Researcher: The target is a bacterial BrnT family toxin: MTVKKLIWDGWNIEHIARHNVTKDEVEELCTYQPIVEKGYGGRIRLIGPTNSGRMLGIVLAPKSDKIYYVVTARPASRKERKAYEQKNTKI

The starting nanobody, numbered sequentially along its chain, is: QVQLQESGGGLVQAGGSLRLSCAASGSNVSIVEAGWYRQAPGKEREFVAGIDIFGATAYADSVKGRFTISRDNAKNTVYLQMNSLKPEDTAVYYCAVIPDEVDDDVDDDDGFFDYWGQGTQVTVSS

Modeller: Every structure and outcome here is computed, not measured, with each effect judged by comparing predicted interfaces.

Researcher: The first design makes I53L in CDR2 and D109S in CDR3. The binder's Ile53 rests on target Trp11, while Asp109 grazes target Lys79. What happens?

Modeller: The ranking is about level, so the starting design stays. Leu53 keeps Trp11 and adds target Val71, and Ser109 still only grazes Lys79. Either branched hydrophobic side chain seems to suit position 53.

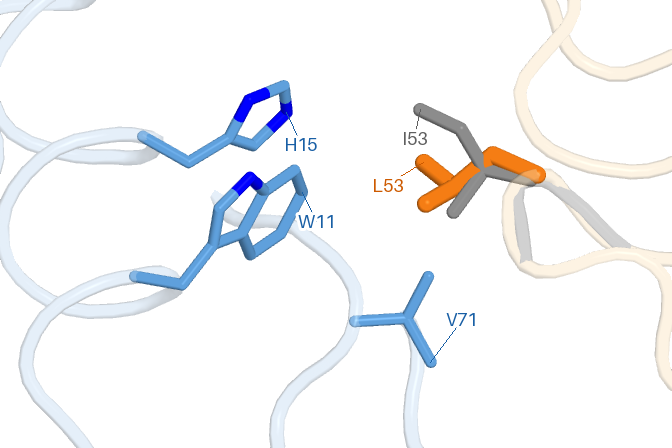
I53L is shown near target Trp11, His15 and Val71, with the old side chain gray, the new one orange and target residues blue. These views use one predicted model apiece and draw its polar contacts as dashes; only those that persist from model to model count as bonds in the text.

Researcher: What about D52W? In CDR2, Asp52 forms a salt bridge with target Arg43.

Modeller: That design ranks far lower. It has no reliable placement on the target, so its contacts are unknown. Tryptophan may simply be too bulky here.

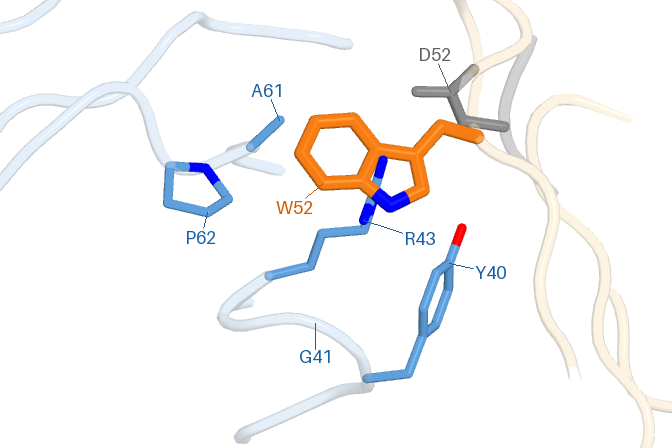
D52W is overlaid on the earlier design's pose, near target Tyr40 and Arg43.

Researcher: And I98T with F112M, both in CDR3? Ile98 touches target Val59, while Phe112 lies against target Lys38 to Tyr40, Arg43 to Arg45, and Val59.

Modeller: The pair is expected to reduce affinity sharply, and no dependable complex emerges. Both replacements shrink hydrophobic side chains near Val59, which may loosen the packing, but their effects cannot be separated.

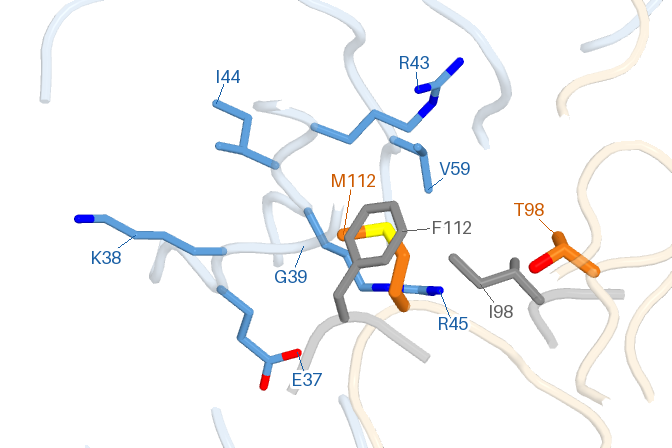
F112M and I98T are shown with target Lys38, Arg45 and Val59.

Researcher: How do G50W and V102Y fare? Gly50 in CDR2 brushes target Tyr40, and Val102 in CDR3 leans on target Arg74.

Modeller: They rank far lower, with the binding arrangement left uncertain. Either large ring could crowd the interface.

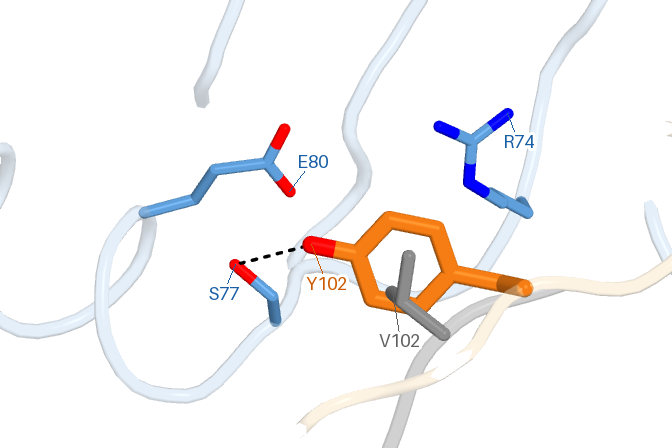
V102Y is shown beside target Arg74, Ser77 and Glu80.

Researcher: Take D100E with F112N. The binder's Asp100 hydrogen-bonds to target His15 and His19 and pairs with Arg18, while its Phe112 covers the target patch around Gly39.

Modeller: Predicted affinity is greatly reduced, and the binder cannot be placed with confidence. A longer acid may misalign the polar contacts, or asparagine may be a poor substitute for the ring.

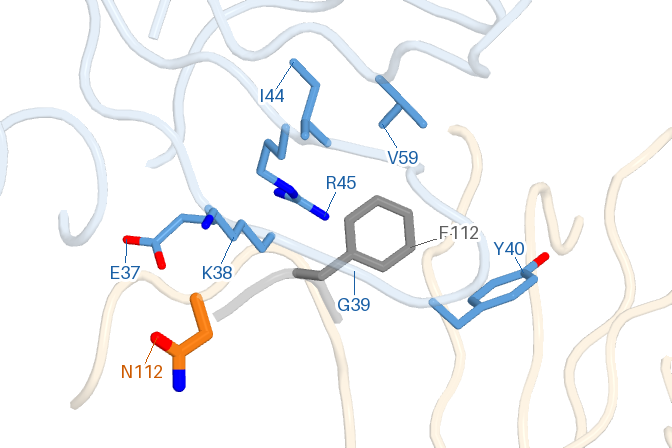
F112N is overlaid on the earlier design's pose, near target Gly39, Tyr40 and Arg45.

Researcher: What of D107E and D114T in CDR3? Asp107 skims target Lys79. Asp114 forms salt bridges with target Arg45 and Arg74, though close to the like-charged Glu80.

Modeller: This design ranks lower. Glu107 remains peripheral, Thr114 makes just a hydrogen bond to Arg45, and the binder's Pro99 loses its backbone bond to Arg74. The missing salt bridges are the likeliest cause.

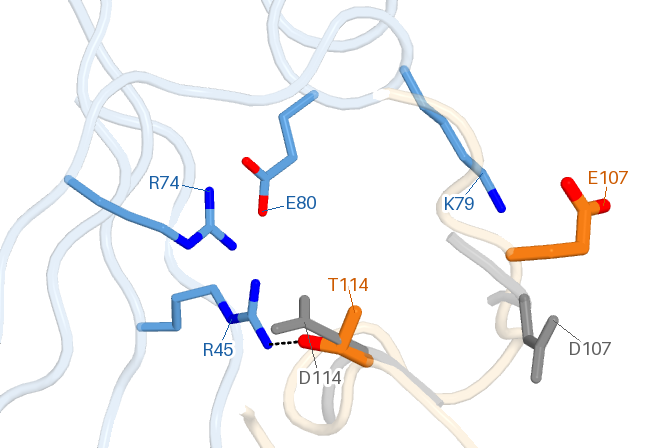
D114T and D107E are shown with target Arg45, Arg74, Lys79 and Glu80.

Researcher: Suppose D52W comes with E101H. Asp52 pairs with target Arg43, and Glu101 in CDR3 lies against target His19.

Modeller: It ranks far lower, without a trustworthy pose. D52W does the same alone, so this says little about His101.

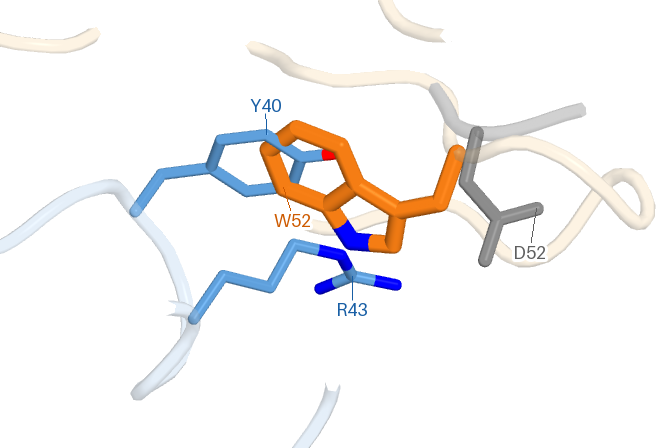
D52W is laid onto the earlier design's pose beside target Tyr40 and Arg43.

Researcher: And D108K alone? Asp108 in CDR3 has no consistent contact with the target.

Modeller: It ranks higher and becomes the best design so far. Lys108 packs against target Glu80 and makes a backbone hydrogen bond to Lys79, while the binder's Val106 loses its own. Binder Asp107 also gains a salt bridge to Lys79. A positive charge near Glu80 probably helps, despite the nearby target Arg45.

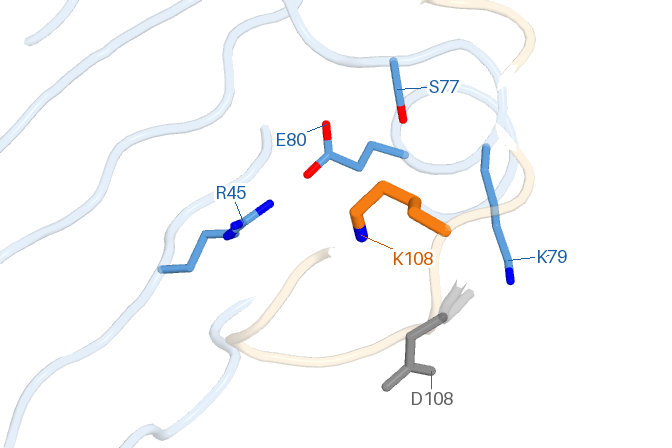
D108K is shown with target Arg45, Lys79 and Glu80.

Researcher: From there, what do K108D and F112W do? Lys108 meets target Lys79 and Glu80, and Phe112 packs around target Gly39, with a backbone bond to Arg45.

Modeller: They are expected to reduce affinity substantially. Trp112 keeps the same partners, but Asp108 disengages, and the binder's Ile51 loses a backbone bond to target Tyr40. Losing the lysine probably contributes; tryptophan's share is unclear.

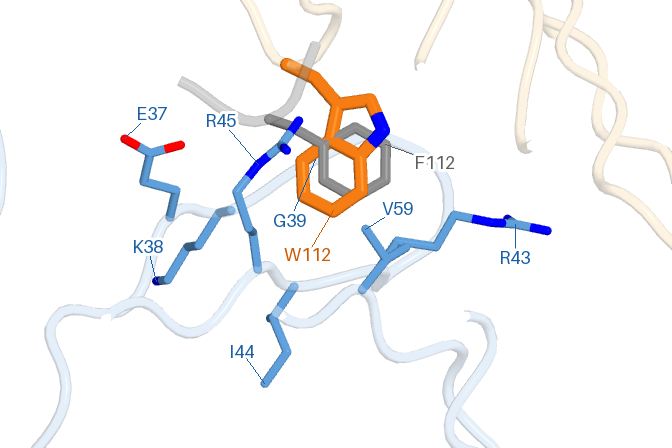
F112W is shown against target Gly39, Arg43, Arg45 and Val59.

Researcher: Consider E33L with A56D. Glu33 in CDR1 hydrogen-bonds to target Tyr40, touches it and Val59, and pairs with Arg43. Ala56 in CDR2 just reaches that arginine.

Modeller: This is expected to enhance affinity, and both replacements join Lys108 in the best design so far. Leu33 packs against Tyr40, while Asp56 has no stable partner. The salt bridges from binder positions 33 and 52 to Arg43 both disappear, so they seem dispensable. Leucine may suit the tyrosine ring better, though neither replacement is isolated.

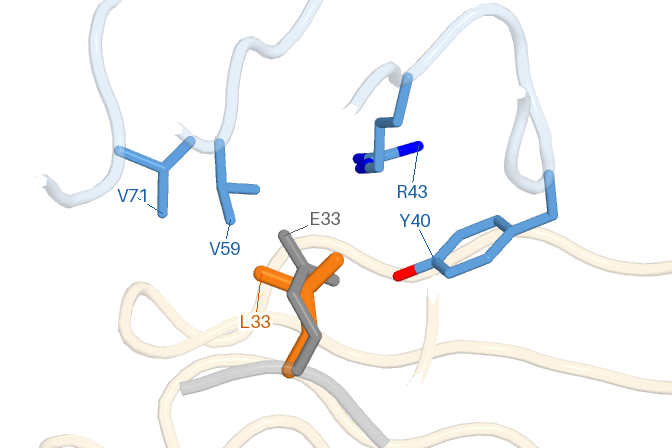
E33L is shown with target Tyr40, Arg43 and Val59.

Researcher: What about F54L and T57I in CDR2? Phe54 sits against target Trp11 and Tyr69, and Thr57 makes no lasting contact.

Modeller: The ranking is essentially unchanged, and neither is kept. Leu54 touches both rings, Ile57 stays unengaged, and the binder's Asp110 gains a salt bridge to target Lys79. Position 54 apparently need not be aromatic.

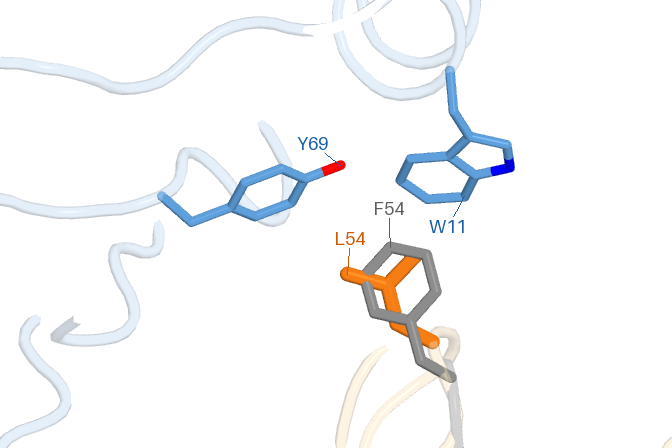
F54L is shown beside target Trp11 and Tyr69.

Researcher: And I98N, replacing the isoleucine that touches target Val59?

Modeller: It ranks lower. Asn98 hydrogen-bonds to target Arg45 instead, which seems not to repay the lost hydrophobic contact, even with the binder's Leu33 now reaching Val59.

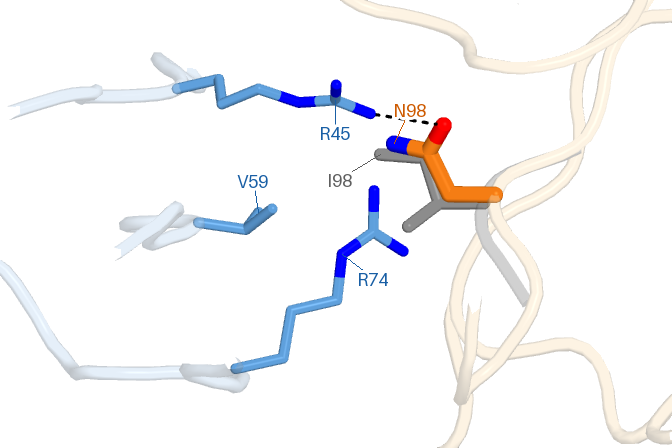
I98N is shown with target Arg45, Val59 and Arg74.

Researcher: What if I98N comes with K108D? Ile98 meets target Val59, and Lys108 now has a salt bridge to target Glu80, plus contacts with Ser77 and Lys79.

Modeller: That ranks far lower. Both new residues merely graze target Arg45, and the binder's Asp104 loses a salt bridge to target Arg81. The drop exceeds that for I98N alone, suggesting that an acid at 108 is poorly matched to Glu80.

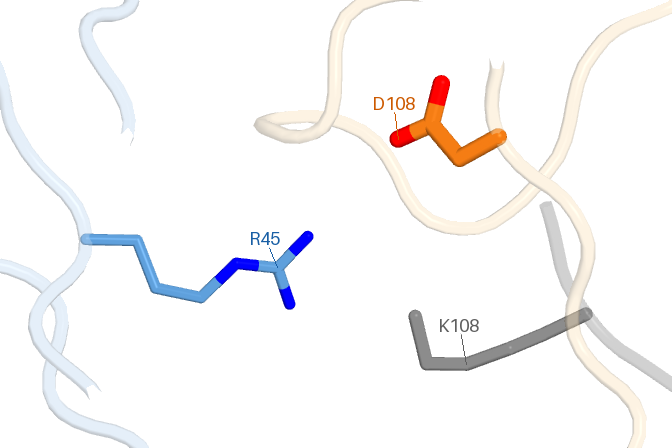
K108D is shown near target Arg45, with the old binder overlaid on the new pose.

Researcher: How about F54L with V106A? Phe54 contacts target Trp11 and Tyr69, while Val106 in CDR3 now has no regular partner.

Modeller: The pair ranks higher, and both enter the best design so far. Leu54 keeps both rings and Ala106 stays free. Binder Asp104 gains a backbone bond to target Arg78, and binder Asp110 a salt bridge to Lys79. Since F54L is neutral alongside T57I, V106A may help the loop settle, but contacts at the replaced positions do not explain the gain.

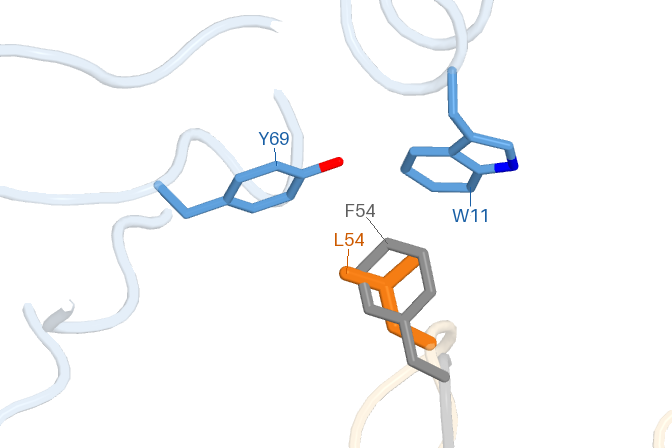
F54L is shown with target Trp11 and Tyr69.

Researcher: What follows from D56E and D114W? Asp56 brushes target Arg43, and Asp114 bridges target Arg45 and Arg74.

Modeller: A large reduction in affinity is predicted. Glu56 stays marginal. Trp114 lies against target Arg45, Arg74, Ser77 and Glu80, but the salt bridges vanish, as does binder Pro99's bond to Arg74. As with threonine, a neutral side chain seems unable to stand in for the acid.

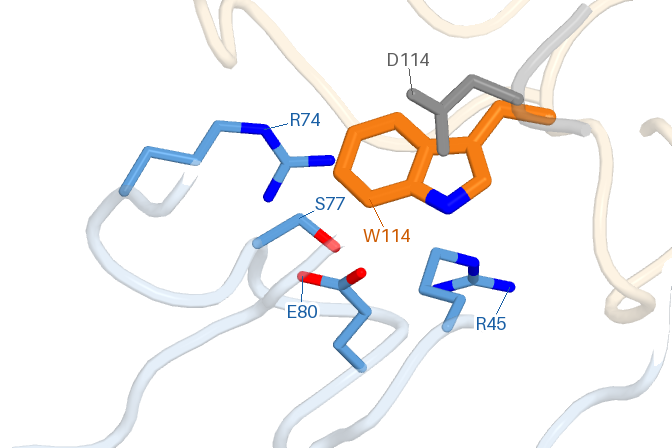
D114W is shown among target Arg45, Arg74, Ser77 and Glu80.

Researcher: And G50S with A58D in CDR2? Gly50 skims target Tyr40, and Ala58 packs against it.

Modeller: The design ranks lower. Ser50 grazes target Arg43, Asp58 makes only glancing contacts, and the binder's Leu33 and Phe112 lose their packing against Tyr40. Added polarity or size probably disturbs the cluster around that ring.

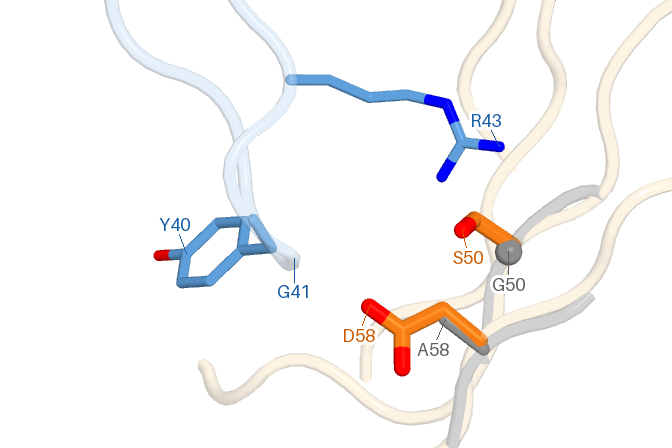
A58D and G50S are shown with target Tyr40, Gly41 and Arg43.

Researcher: Take D104M with F112L. Asp104 in CDR3 pairs with target Arg78 and Arg81, and Phe112 spans target Glu37 to Tyr40 and Arg43 to Arg45.

Modeller: These are expected to reduce affinity. Met104 touches target Ser77 and Arg78 and keeps a backbone bond, but has no salt bridges. Leu112 retains its backbone bond to Arg45 yet packs against only Gly39 and Tyr40. Either loss could matter.

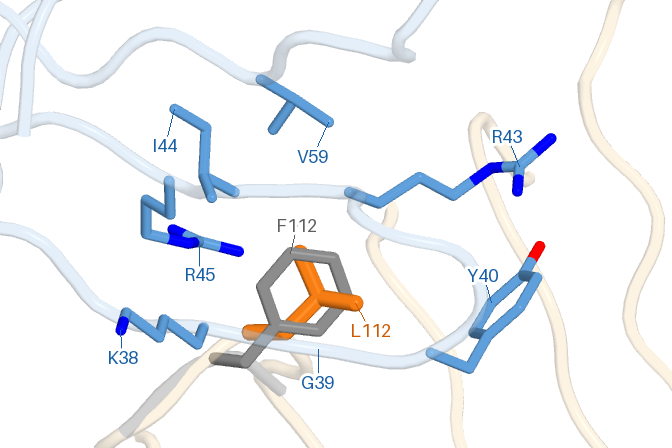
F112L is shown with target Gly39, Tyr40 and Arg45.

Researcher: What about L54P with K108D? Leu54 touches target Trp11 and Tyr69, and Lys108 engages target Lys79 and Glu80.

Modeller: It ranks far lower. Pro54 keeps only Tyr69, Asp108 scarcely reaches Lys79, and the binder's Asp104 loses its salt bridge to target Arg81. This fits the other K108D designs, though proline may add its own cost.

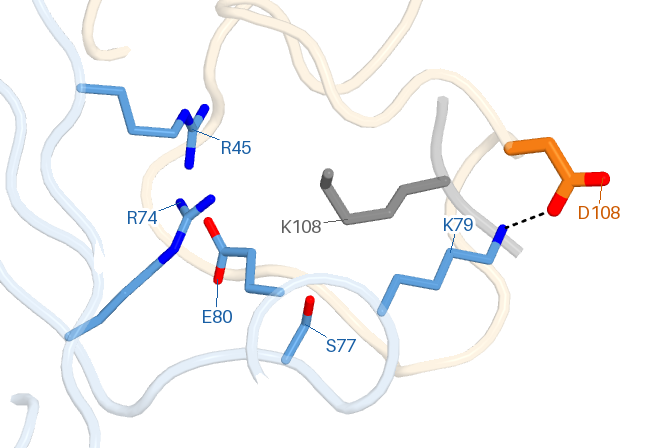
K108D is shown with target Arg45, Lys79 and Glu80.

Researcher: Which design is best overall?

Modeller: The one carrying E33L, F54L, A56D, V106A and D108K. It ranks far higher than the start, and its interface is predicted with confidence. Its sequence is: QVQLQESGGGLVQAGGSLRLSCAASGSNVSIVLAGWYRQAPGKEREFVAGIDILGDTAYADSVKGRFTISRDNAKNTVYLQMNSLKPEDTAVYYCAVIPDEVDDDADKDDGFFDYWGQGTQVTVSS

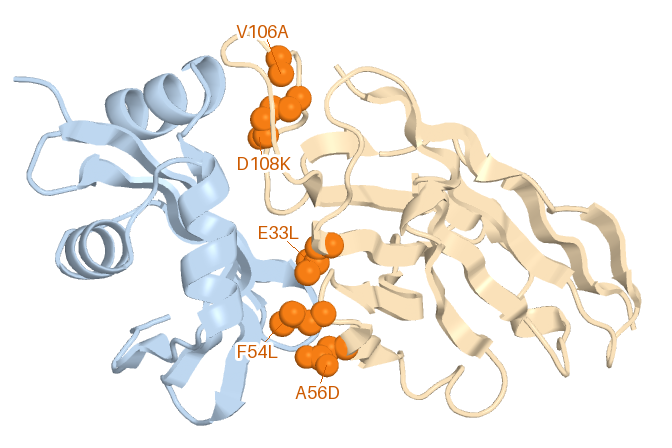
The final complex is shown with the target pale blue, the binder pale orange and side chains that differ from the start as orange spheres.

Researcher: What does this target want from a binder?

Modeller: The predictions favor a CDR3 with well-placed charges: Asp114 between target Arg45 and Arg74, and Lys108 beside target Glu80, the only gain traced to a single replacement. Asp100 meets target Arg18 and its neighboring histidines, and Asp104 meets target Arg78 and Arg81, though neither acid is tested alone.

They also favor hydrophobic packing: Phe112 on the target strands around Gly39, Ile98 on target Val59, and Leu33, Phe47, Ala58 and Phe113 around target Tyr40. Nonpolar side chains at binder positions 53 and 54 cover target Trp11, with some freedom of shape.

On the binder, they disfavor tryptophan at 52, a polar residue at 98 and an acid at 108. Paired replacements also argue, less directly, against removing the charge at 114, replacing Phe112, enlarging Gly50 or Val102, or putting an acid at 58.